The target was an anti-sigma factor antagonist from an unclassified Bacteroidota bacterium.

Target sequence, possibly a single domain (residues cited without a prefix): MEIKTEKRDSVVILSVSGRIDVNISTQLEKEVVSNIESNNINIIVDCTNLDYISSSGLRVLLLGLKKTTALKGNFILCNLNKNIAEIFDISGFTSIFKICENVEQAINSLG

Starting antibody Fv (heavy chain H:, light chain L:, each numbered sequentially): VH: EVQLVQSGAEVKKPGASVKVSCKASGYKFTLFETHWVRQAPGQGLEWMGRIEPKYGETNYAQKFQGRVTMTRDTSISTAYMELSRLRSDDTAVYYCARMLLMYWGQGTLVTVSS VL: QSVLTQPPSVSEAPRQRVTISCSGSSSFIIGDQVHWYQQLPGKAPKLLIYYDTFRSAGVSDRFSGSKSGTSASLAISGLQSEDEADYYCAAQESSSGDPVFGGGTKLTVL

Folding the sequences together gives this model.
């Protein structure tokens, strides 16, 4: 699994791929927290290549939302495949996250 | 609608094993972890472990390491929890629950007595 | 012993408001989102509140959740006799995501 970070103007795009299991969740958490501590409070998580996410991975996304919200930033999810979208829906994420079709829609929702 | 239907109550002797089933319906079984939680009479909830049904990965609470085995049969959307070397303090209601513990089975009473 | 501490029991008269506390150890719960469960006698737990403050579908707005630091609260207003139950808080252990339950609180209405 790989996490790629890209900064575009006022947003950071975290591209996650493969399987986010218990072990990879720690790596994802470090990336999310380090960006927030560097004052990057508008984060877009690009799930284009995400195949699976564990409950530990879901907890990391919730942590990111909570931390960015506390700093009046944004934490947006996008590019969910059908299976990931179902996991997020049933996990209650559609009630609490902004979810966009793609990165460009997510960027535009901030302007 | 999401349902988790568990196997019926069991009475076991110390030293035996028990295997509880949990049949899921109303969702894609392979997308979501199944968790097992037990509750001894008059006591609180105790998490036992979880199984990811697509790949079969398991994580067990340390207390149950070496005694619990969690499995699944994806063809019938059913998770299983087996607890071995039973003792009287394993008497409890055993619950299955889907990821985030939003949906729970009805519970299975396992009584361990001589 | 539970790493999430709840009072063993609380009681209050009908139509009044009660608050059930849940406090955690920082060594096991960092940045966690707290869930609250109601367990009626002989029944499986039922999710009331998830992610600190969101009500589960079909749950009355008499139930509300809040969190400050490592302390969370479930408030129940307009108490009714059918609210008599055991109430559990839960969170996830930070490194594993494993559920951690409080010891439970028995609510008696009058």
């Amino acid at each position: 699994m790989e996490i790629k970070t890209e900064k575009r103007d006022s947003v950071v795009i975290l591209s996650v791929s493969g399987r986010i299991d218990v072990n990879i969740s720690t790596q994802l958490e470090k990336e999310v927290v380090s960006n927030i501590e560097s004052n990057n409070i508008n984060i877009i998580v690009d799930c284009t290549n995400l195949d699976y996410i564990s409950s530990s991975g879901l907890r990391v996304l919730l942590l990111g939302l909570k931390k960015t919200t506390a700093l009046k930033g944004n934490f947006i999810l996008c590019n969910l495949n059908k299976n990931i979208a179902e996991i997020f829906d049933i996990s209650g994420f559609t009630s609490i996250f902004k979810i966009c079709e793609n990165v460009e829609q997510a960027i535009n929702s901030l302007g | 609608e999401v349902q988790l239907v568990q196997s019926g109550a069991e009475v076991k002797k110390p030293g035996a094993s028990v295997k509880v089933s949990c049949k899921a319906s109303g969702y894609k079984f392979t997308l979501f972890e199944t968790h097992w939680v037990r509750q001894a009479p008059g006591q609180g909830l105790e998490w036992m472990g979880r199984i990811e049904p697509k790949y079969g990965e398991t994580n067990y609470a340390q207390k149950f390491q070496g005694r619990v085995t969690m499995t699944r049969d994806t063809s019938i959307s059913t998770a299983y929890m087996e607890l071995s070397r039973l003792r009287s303090d394993d008497t409890a209601v055993y619950y299955c629950a889907r990821m985030l513990l939003m949906y729970w089975g009805q519970g299975t009473l396992v009584t361990v007595s001589s | 012993q539970s790493v999430l501490t709840q009072p063993p029991s609380v009681s209050e008269a009908p139509r009044q408001r009660v608050t059930i506390s849940c406090s955690g150890s920082s060594s096991f719960i960092i940045g966690d989102q707290v869930h609250w469960y109601q367990q009626l006698p002989g029944k499986a737990p039922k999710l009331l509140i998830y992610y600190d403050t969101f009500r589960s579908a079909g749950v009355s707005d008499r139930f509300s959740g809040s969190k400050s630091g490592t302390s969370a609260s479930l408030a129940i207003s307009g108490l009714q006799s059918e609210d008599e139950a055991d109430y559990y808080c839960a969170a996830q252990e930070s490194s594993s995501g494993d559920p951690v339950f409080g010891g439970g609180t028995k609510l008696t209405v009058l």

The structures and binding effects below are a model's predictions, plausible guesses rather than measurements.

## Candidate 1: H:102 and L:54

Two swaps came together: M to E at position H:102 in CDR-H3, and F to Y at position L:54 in CDR-L2. The methionine had grazed I90 and S91, while the phenylalanine lay against I96.

The predicted effect was positive, and this became the current lead. L:Y54 kept the ring on I96, and H:E102 only brushed I90. H:M99 gained packing on S54 and I87, while H:F32 lost it on E86. Neither swap could be credited alone.

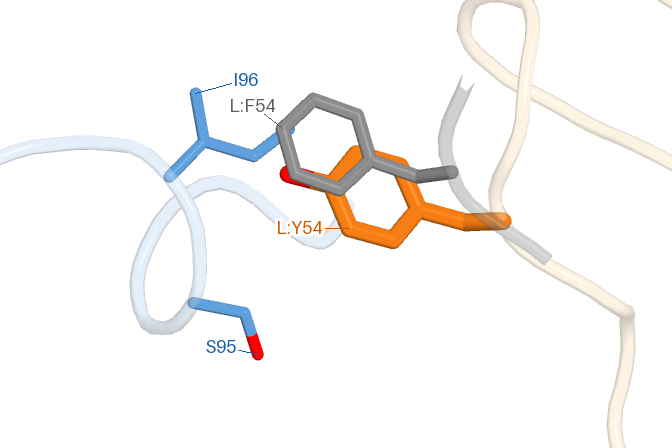
F to Y at L:54 beside S95 and I96, with the old side chain gray, the new one orange and target residues blue. Here and below, any dashes link polar atoms that lie close in one sampled model; a bond that most other predictions lack is treated as absent in the text.

## Candidate 2: H:50

The swap was R to T at position H:50 in CDR-H2, where arginine hydrogen-bonded to S55 and S56.

By the model, this candidate was less likely to bind. Threonine made no lasting target contact, probably being too short to reach the serines. The H:E33 hydrogen bond to Y52 and the L:Y51 packing on I96 also disappeared.

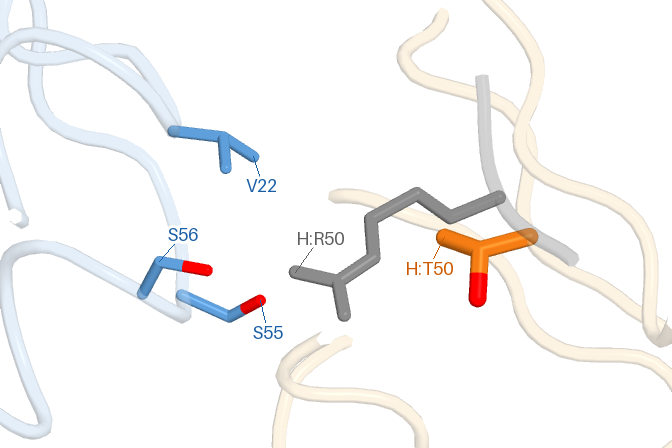
R to T at H:50, with V22, S55 and S56.

## Candidate 3: H:57

E to K at position H:57 reversed a CDR-H2 charge. The glutamate had formed a salt bridge with R19 but sat near the similarly charged D21.

The predicted effect was neutral, so the lead stayed. Lysine paired with D21 instead, apparently trading one salt bridge for another of similar value.

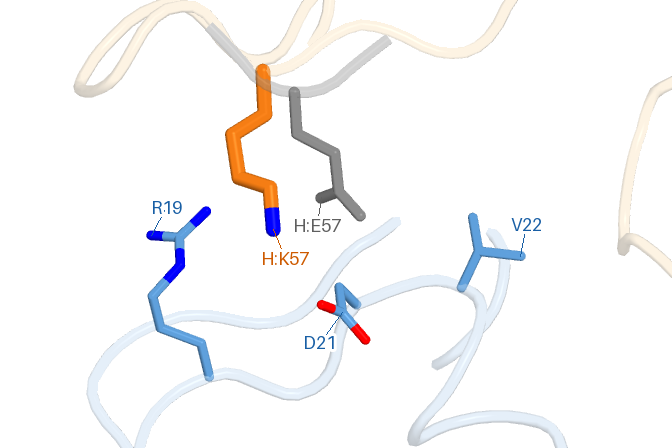
E to K at H:57, with R19, D21 and V22.

## Candidate 4: H:102 and L:50

This combined E to G at position H:102 with Y to H at framework position L:50. The old residues had lightly touched I90 and S91, respectively.

Binding became less likely in the model. Glycine had no stable contact, histidine skimmed S91 and G92, and H:M99 came off I87. A looser CDR-H3 or poorer support from the smaller ring could have been responsible; the two were not separated.

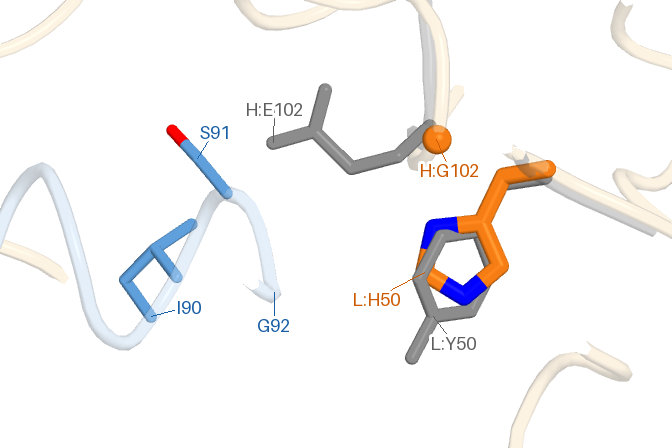
Y to H at L:50 and E to G at H:102, with I90, S91 and G92.

## Candidate 5: H:57

Next came E to Y at position H:57, replacing the glutamate that paired with R19 near D21.

The model saw essentially no difference, and the lead was kept. Tyrosine packed against R19, and H:L100 picked up L58. Ring packing and relief from D21's repulsion may have offset the lost salt bridge.

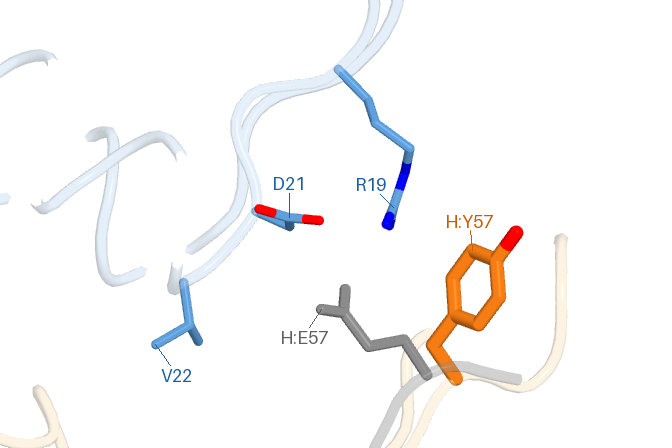
E to Y at H:57, with R19, D21 and V22.

## Candidate 6: L:94

In CDR-L3, the swap was S to D at position L:94. The serine had only marginal contact with E29 and R59.

This candidate was about as likely to bind as the lead, by the model, and was not adopted. Aspartate made a salt bridge and a backbone hydrogen bond to R59. Exposed ion pairs often barely repay the cost of shedding water, which may have applied here.

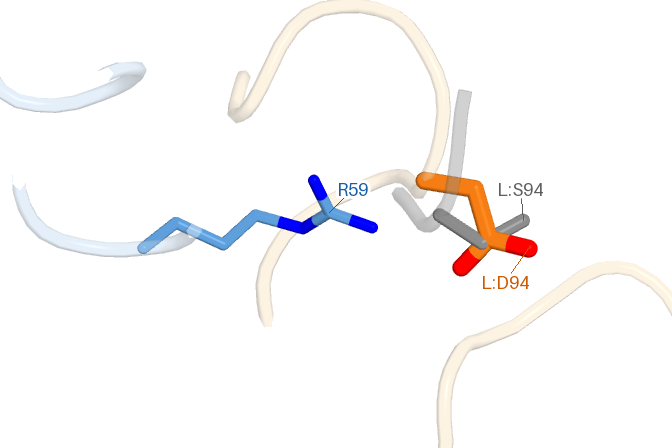
S to D at L:94, with R59.

## Candidate 7: H:98

R to V at position H:98 changed the base of CDR-H3, where arginine just reached I90.

The predicted effect was strongly negative, and the model could no longer place the antibody with confidence. So faint a contact did not explain this. Arginine here commonly braces CDR-H3, so valine may have unsettled the loop carrying H:M99 and H:L100.

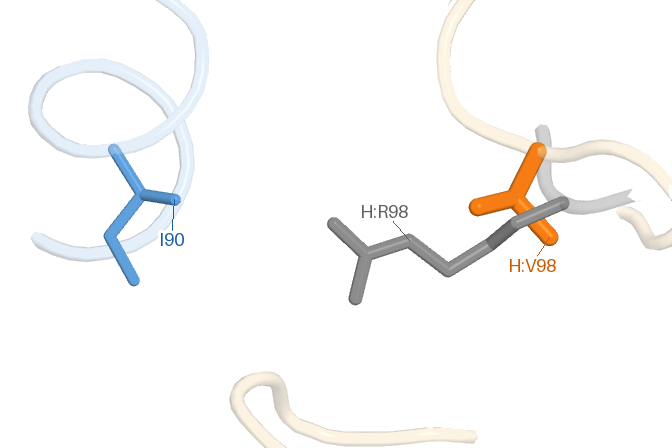
R to V at H:98, with I90.

## Candidate 8: L:51

The swap was Y to R at position L:51 in CDR-L2. Tyrosine had rested on L62, F93 and I96 and hydrogen-bonded to the S91 backbone.

The model judged binding less likely. Arginine retained L62 and I96 but lost F93 and the hydrogen bond, although L:D32 gained packing on R59. A flexible, charged side chain probably suited this hydrophobic patch less well than a ring with a hydroxyl.

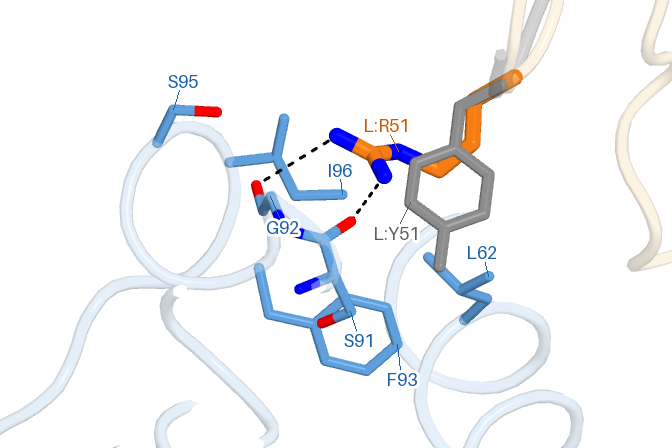
Y to R at L:51, with L62, S91, G92, F93, S95 and I96.

## Candidate 9: H:28

K to R at position H:28 altered a CDR-H1 lysine that lay against E86 and formed a salt bridge with it.

By the model, binding was more likely, making this the current lead. Arginine kept the salt bridge and, in place of the packing, hydrogen-bonded to N83. Its broad guanidinium group presumably served both helix residues at once.

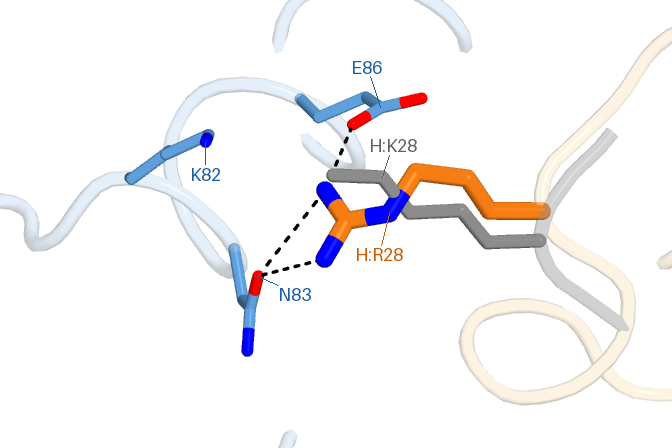
K to R at H:28, with K82, N83 and E86.

## Candidate 10: H:102

Here the swap was E to F at position H:102, where glutamate grazed I90.

With a neutral predicted effect, the lead stood. Phenylalanine only brushed I90 and S91. L:Y51 gained packing on S91 and G92, while L:Q33 lost a hydrogen bond to the R59 backbone. The position seemed too peripheral to reward a large hydrophobic group.

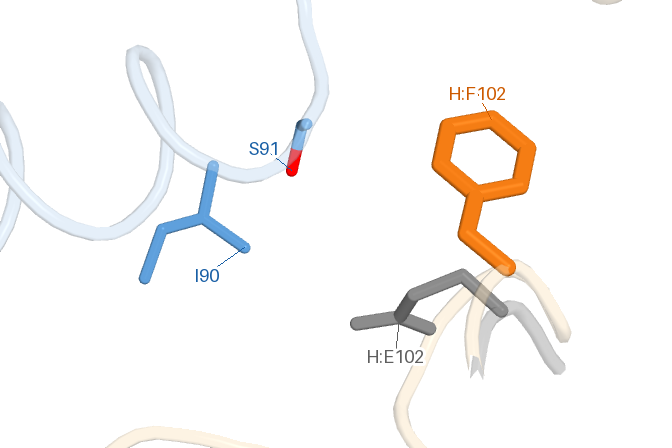
E to F at H:102, with I90 and S91.

## Candidate 11: H:57

E to K at position H:57 was repeated with H:R28 present. The glutamate still paired with R19 close to D21.

Predicted binding hardly moved, and the swap was dropped. Lysine again bridged to D21, while the L:S94 backbone lost its hydrogen bond to R59. With opposite target charges side by side, either sign apparently found a partner.

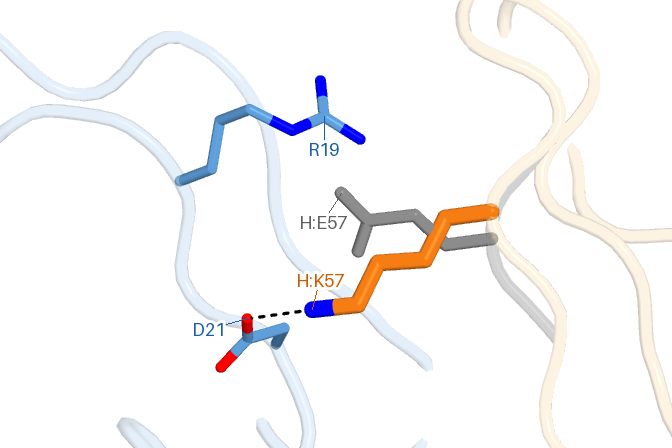
E to K at H:57, with R19 and D21.

## Candidate 12: L:31

The swap was G to N at position L:31 in CDR-L1. Glycine had made no consistent target contact.

The effect was predicted to be positive, and the candidate took over as the current lead. Asparagine lightly touched L63 and K67, while L:Q33 lost its bond to the R59 backbone and L:Y51 its packing on F93. These contacts hardly explained the gain; replacing glycine may have steadied the loop.

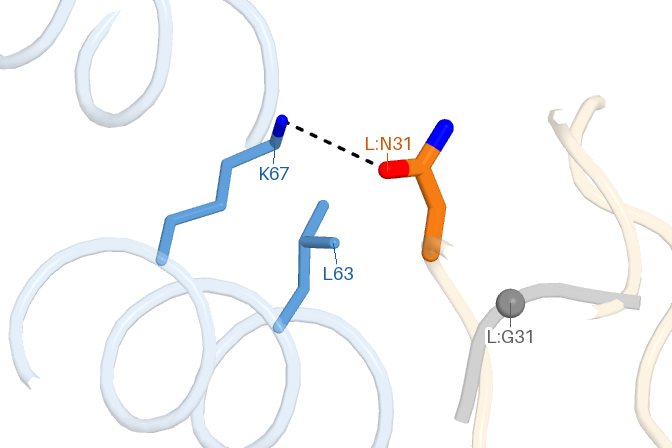
G to N at L:31, with L63 and K67.

## Candidate 13: L:29

I to T at position L:29 replaced a CDR-L1 residue with no regular target contact.

This candidate was less likely to bind, by the model. Threonine also stayed off the target, but L:D32 lost its salt bridge and packing with R59. L:Q33 engaged R59, L:Y51 regained F93, and L:K67 moved away from the target's K66, evidently without compensating. Isoleucine probably anchored the loop from within.

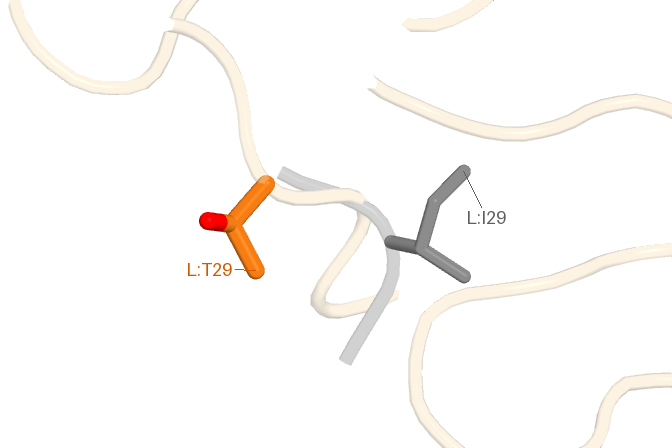
I to T at L:29, with the old binder laid onto the new pose and no target residue close enough to draw.

## Candidate 14: L:53 and L:96

The swaps were T to D at position L:53 in CDR-L2 and S to T at position L:96 in CDR-L3. The former site had no steady target contact; the latter's backbone hydrogen-bonded to S56.

Together they had a negative predicted effect. L:D53 remained out of contact, L:T96 merely grazed V22 and S56, and the backbone bonds from L:96 to S56 and L:94 to R59 vanished. This candidate alone could not show which swap mattered.

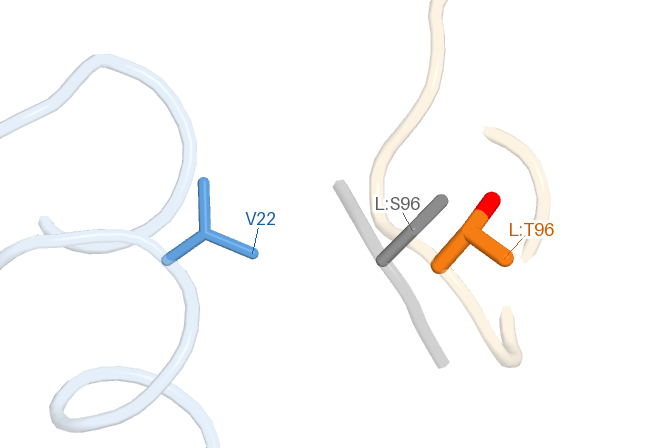
S to T at L:96, with V22.

## Candidate 15: H:59 and L:54

N to S at position H:59 in CDR-H2 accompanied Y to D at position L:54. Asparagine had skimmed V22, and tyrosine had packed on I96.

The model rated the pair less likely to bind. Serine still skimmed V22, but aspartate scarcely reached I96, and L:S94 lost its backbone bond to R59. Putting a short, charged group beside a hydrophobic residue was the likelier cause, though it was not isolated.

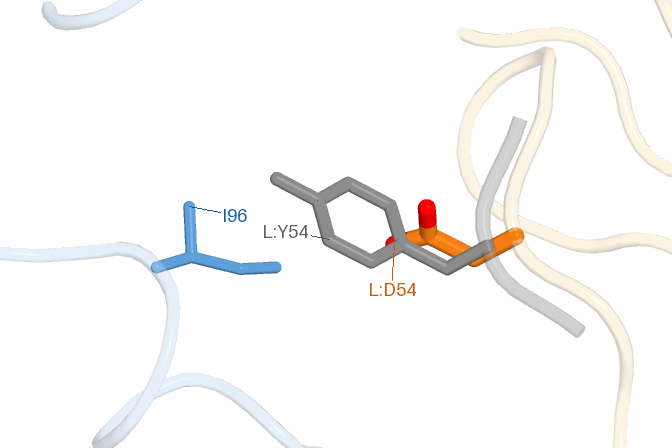
Y to D at L:54, with I96.

## Candidate 16: L:96

S to T at position L:96 was tried alone, at the residue whose backbone bonded to S56.

The predicted effect was neutral, leaving the lead in place. Threonine preserved that bond, which needed no particular side-chain atom. This pointed to L:D53, alone or in combination, as the liability in candidate 14.

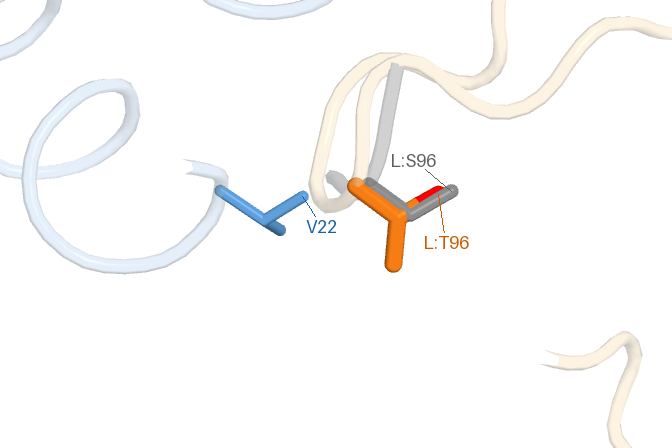
S to T at L:96, with V22.

## The resulting design

Candidate 12 was the best overall, carrying H:R28, H:E102, L:N31 and L:Y54. By the model, it was far more likely to bind than the start, and its interface was predicted with confidence.

Final sequence: VH: EVQLVQSGAEVKKPGASVKVSCKASGYRFTLFETHWVRQAPGQGLEWMGRIEPKYGETNYAQKFQGRVTMTRDTSISTAYMELSRLRSDDTAVYYCARMLLEYWGQGTLVTVSS VL: QSVLTQPPSVSEAPRQRVTISCSGSSSFIINDQVHWYQQLPGKAPKLLIYYDTYRSAGVSDRFSGSKSGTSASLAISGLQSEDEADYYCAAQESSSGDPVFGGGTKLTVL

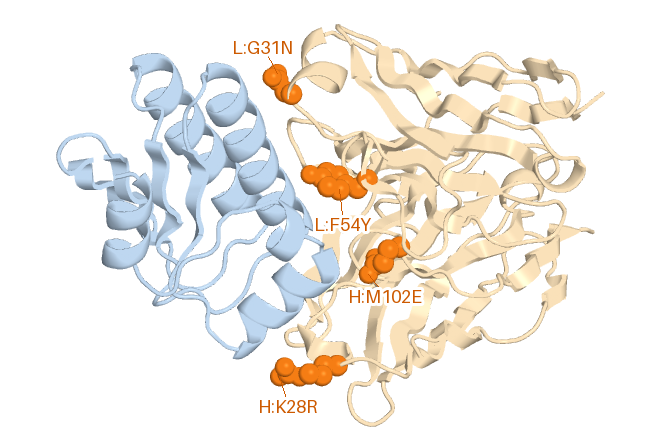
The final complex, with the target pale blue, the binder pale orange and side chains differing from the start as orange spheres.

## What the predictions favored

The predictions favored aromatic rings at L:51 and L:54 against the L62 and I96 patch, arginine at H:28 for N83 and E86, and the long H:R50 reaching S55. Asparagine was preferred over glycine at L:31.

Other modelled contacts were never varied directly: H:F32 on I87 and I90, H:M99 on S54, S55 and L58, H:E33 bonding to Y52 and S55, and L:D32 pairing with R59. H:57 accepted E, K or Y, while an extra acid at L:94 or a ring at H:102 brought no predicted gain.

The model argued against shortening H:R50, putting arginine at L:51 and, less certainly, placing aspartate at L:53 or L:54. It also favored keeping the likely loop supports, L:I29 and especially H:R98, however little of the target they touched.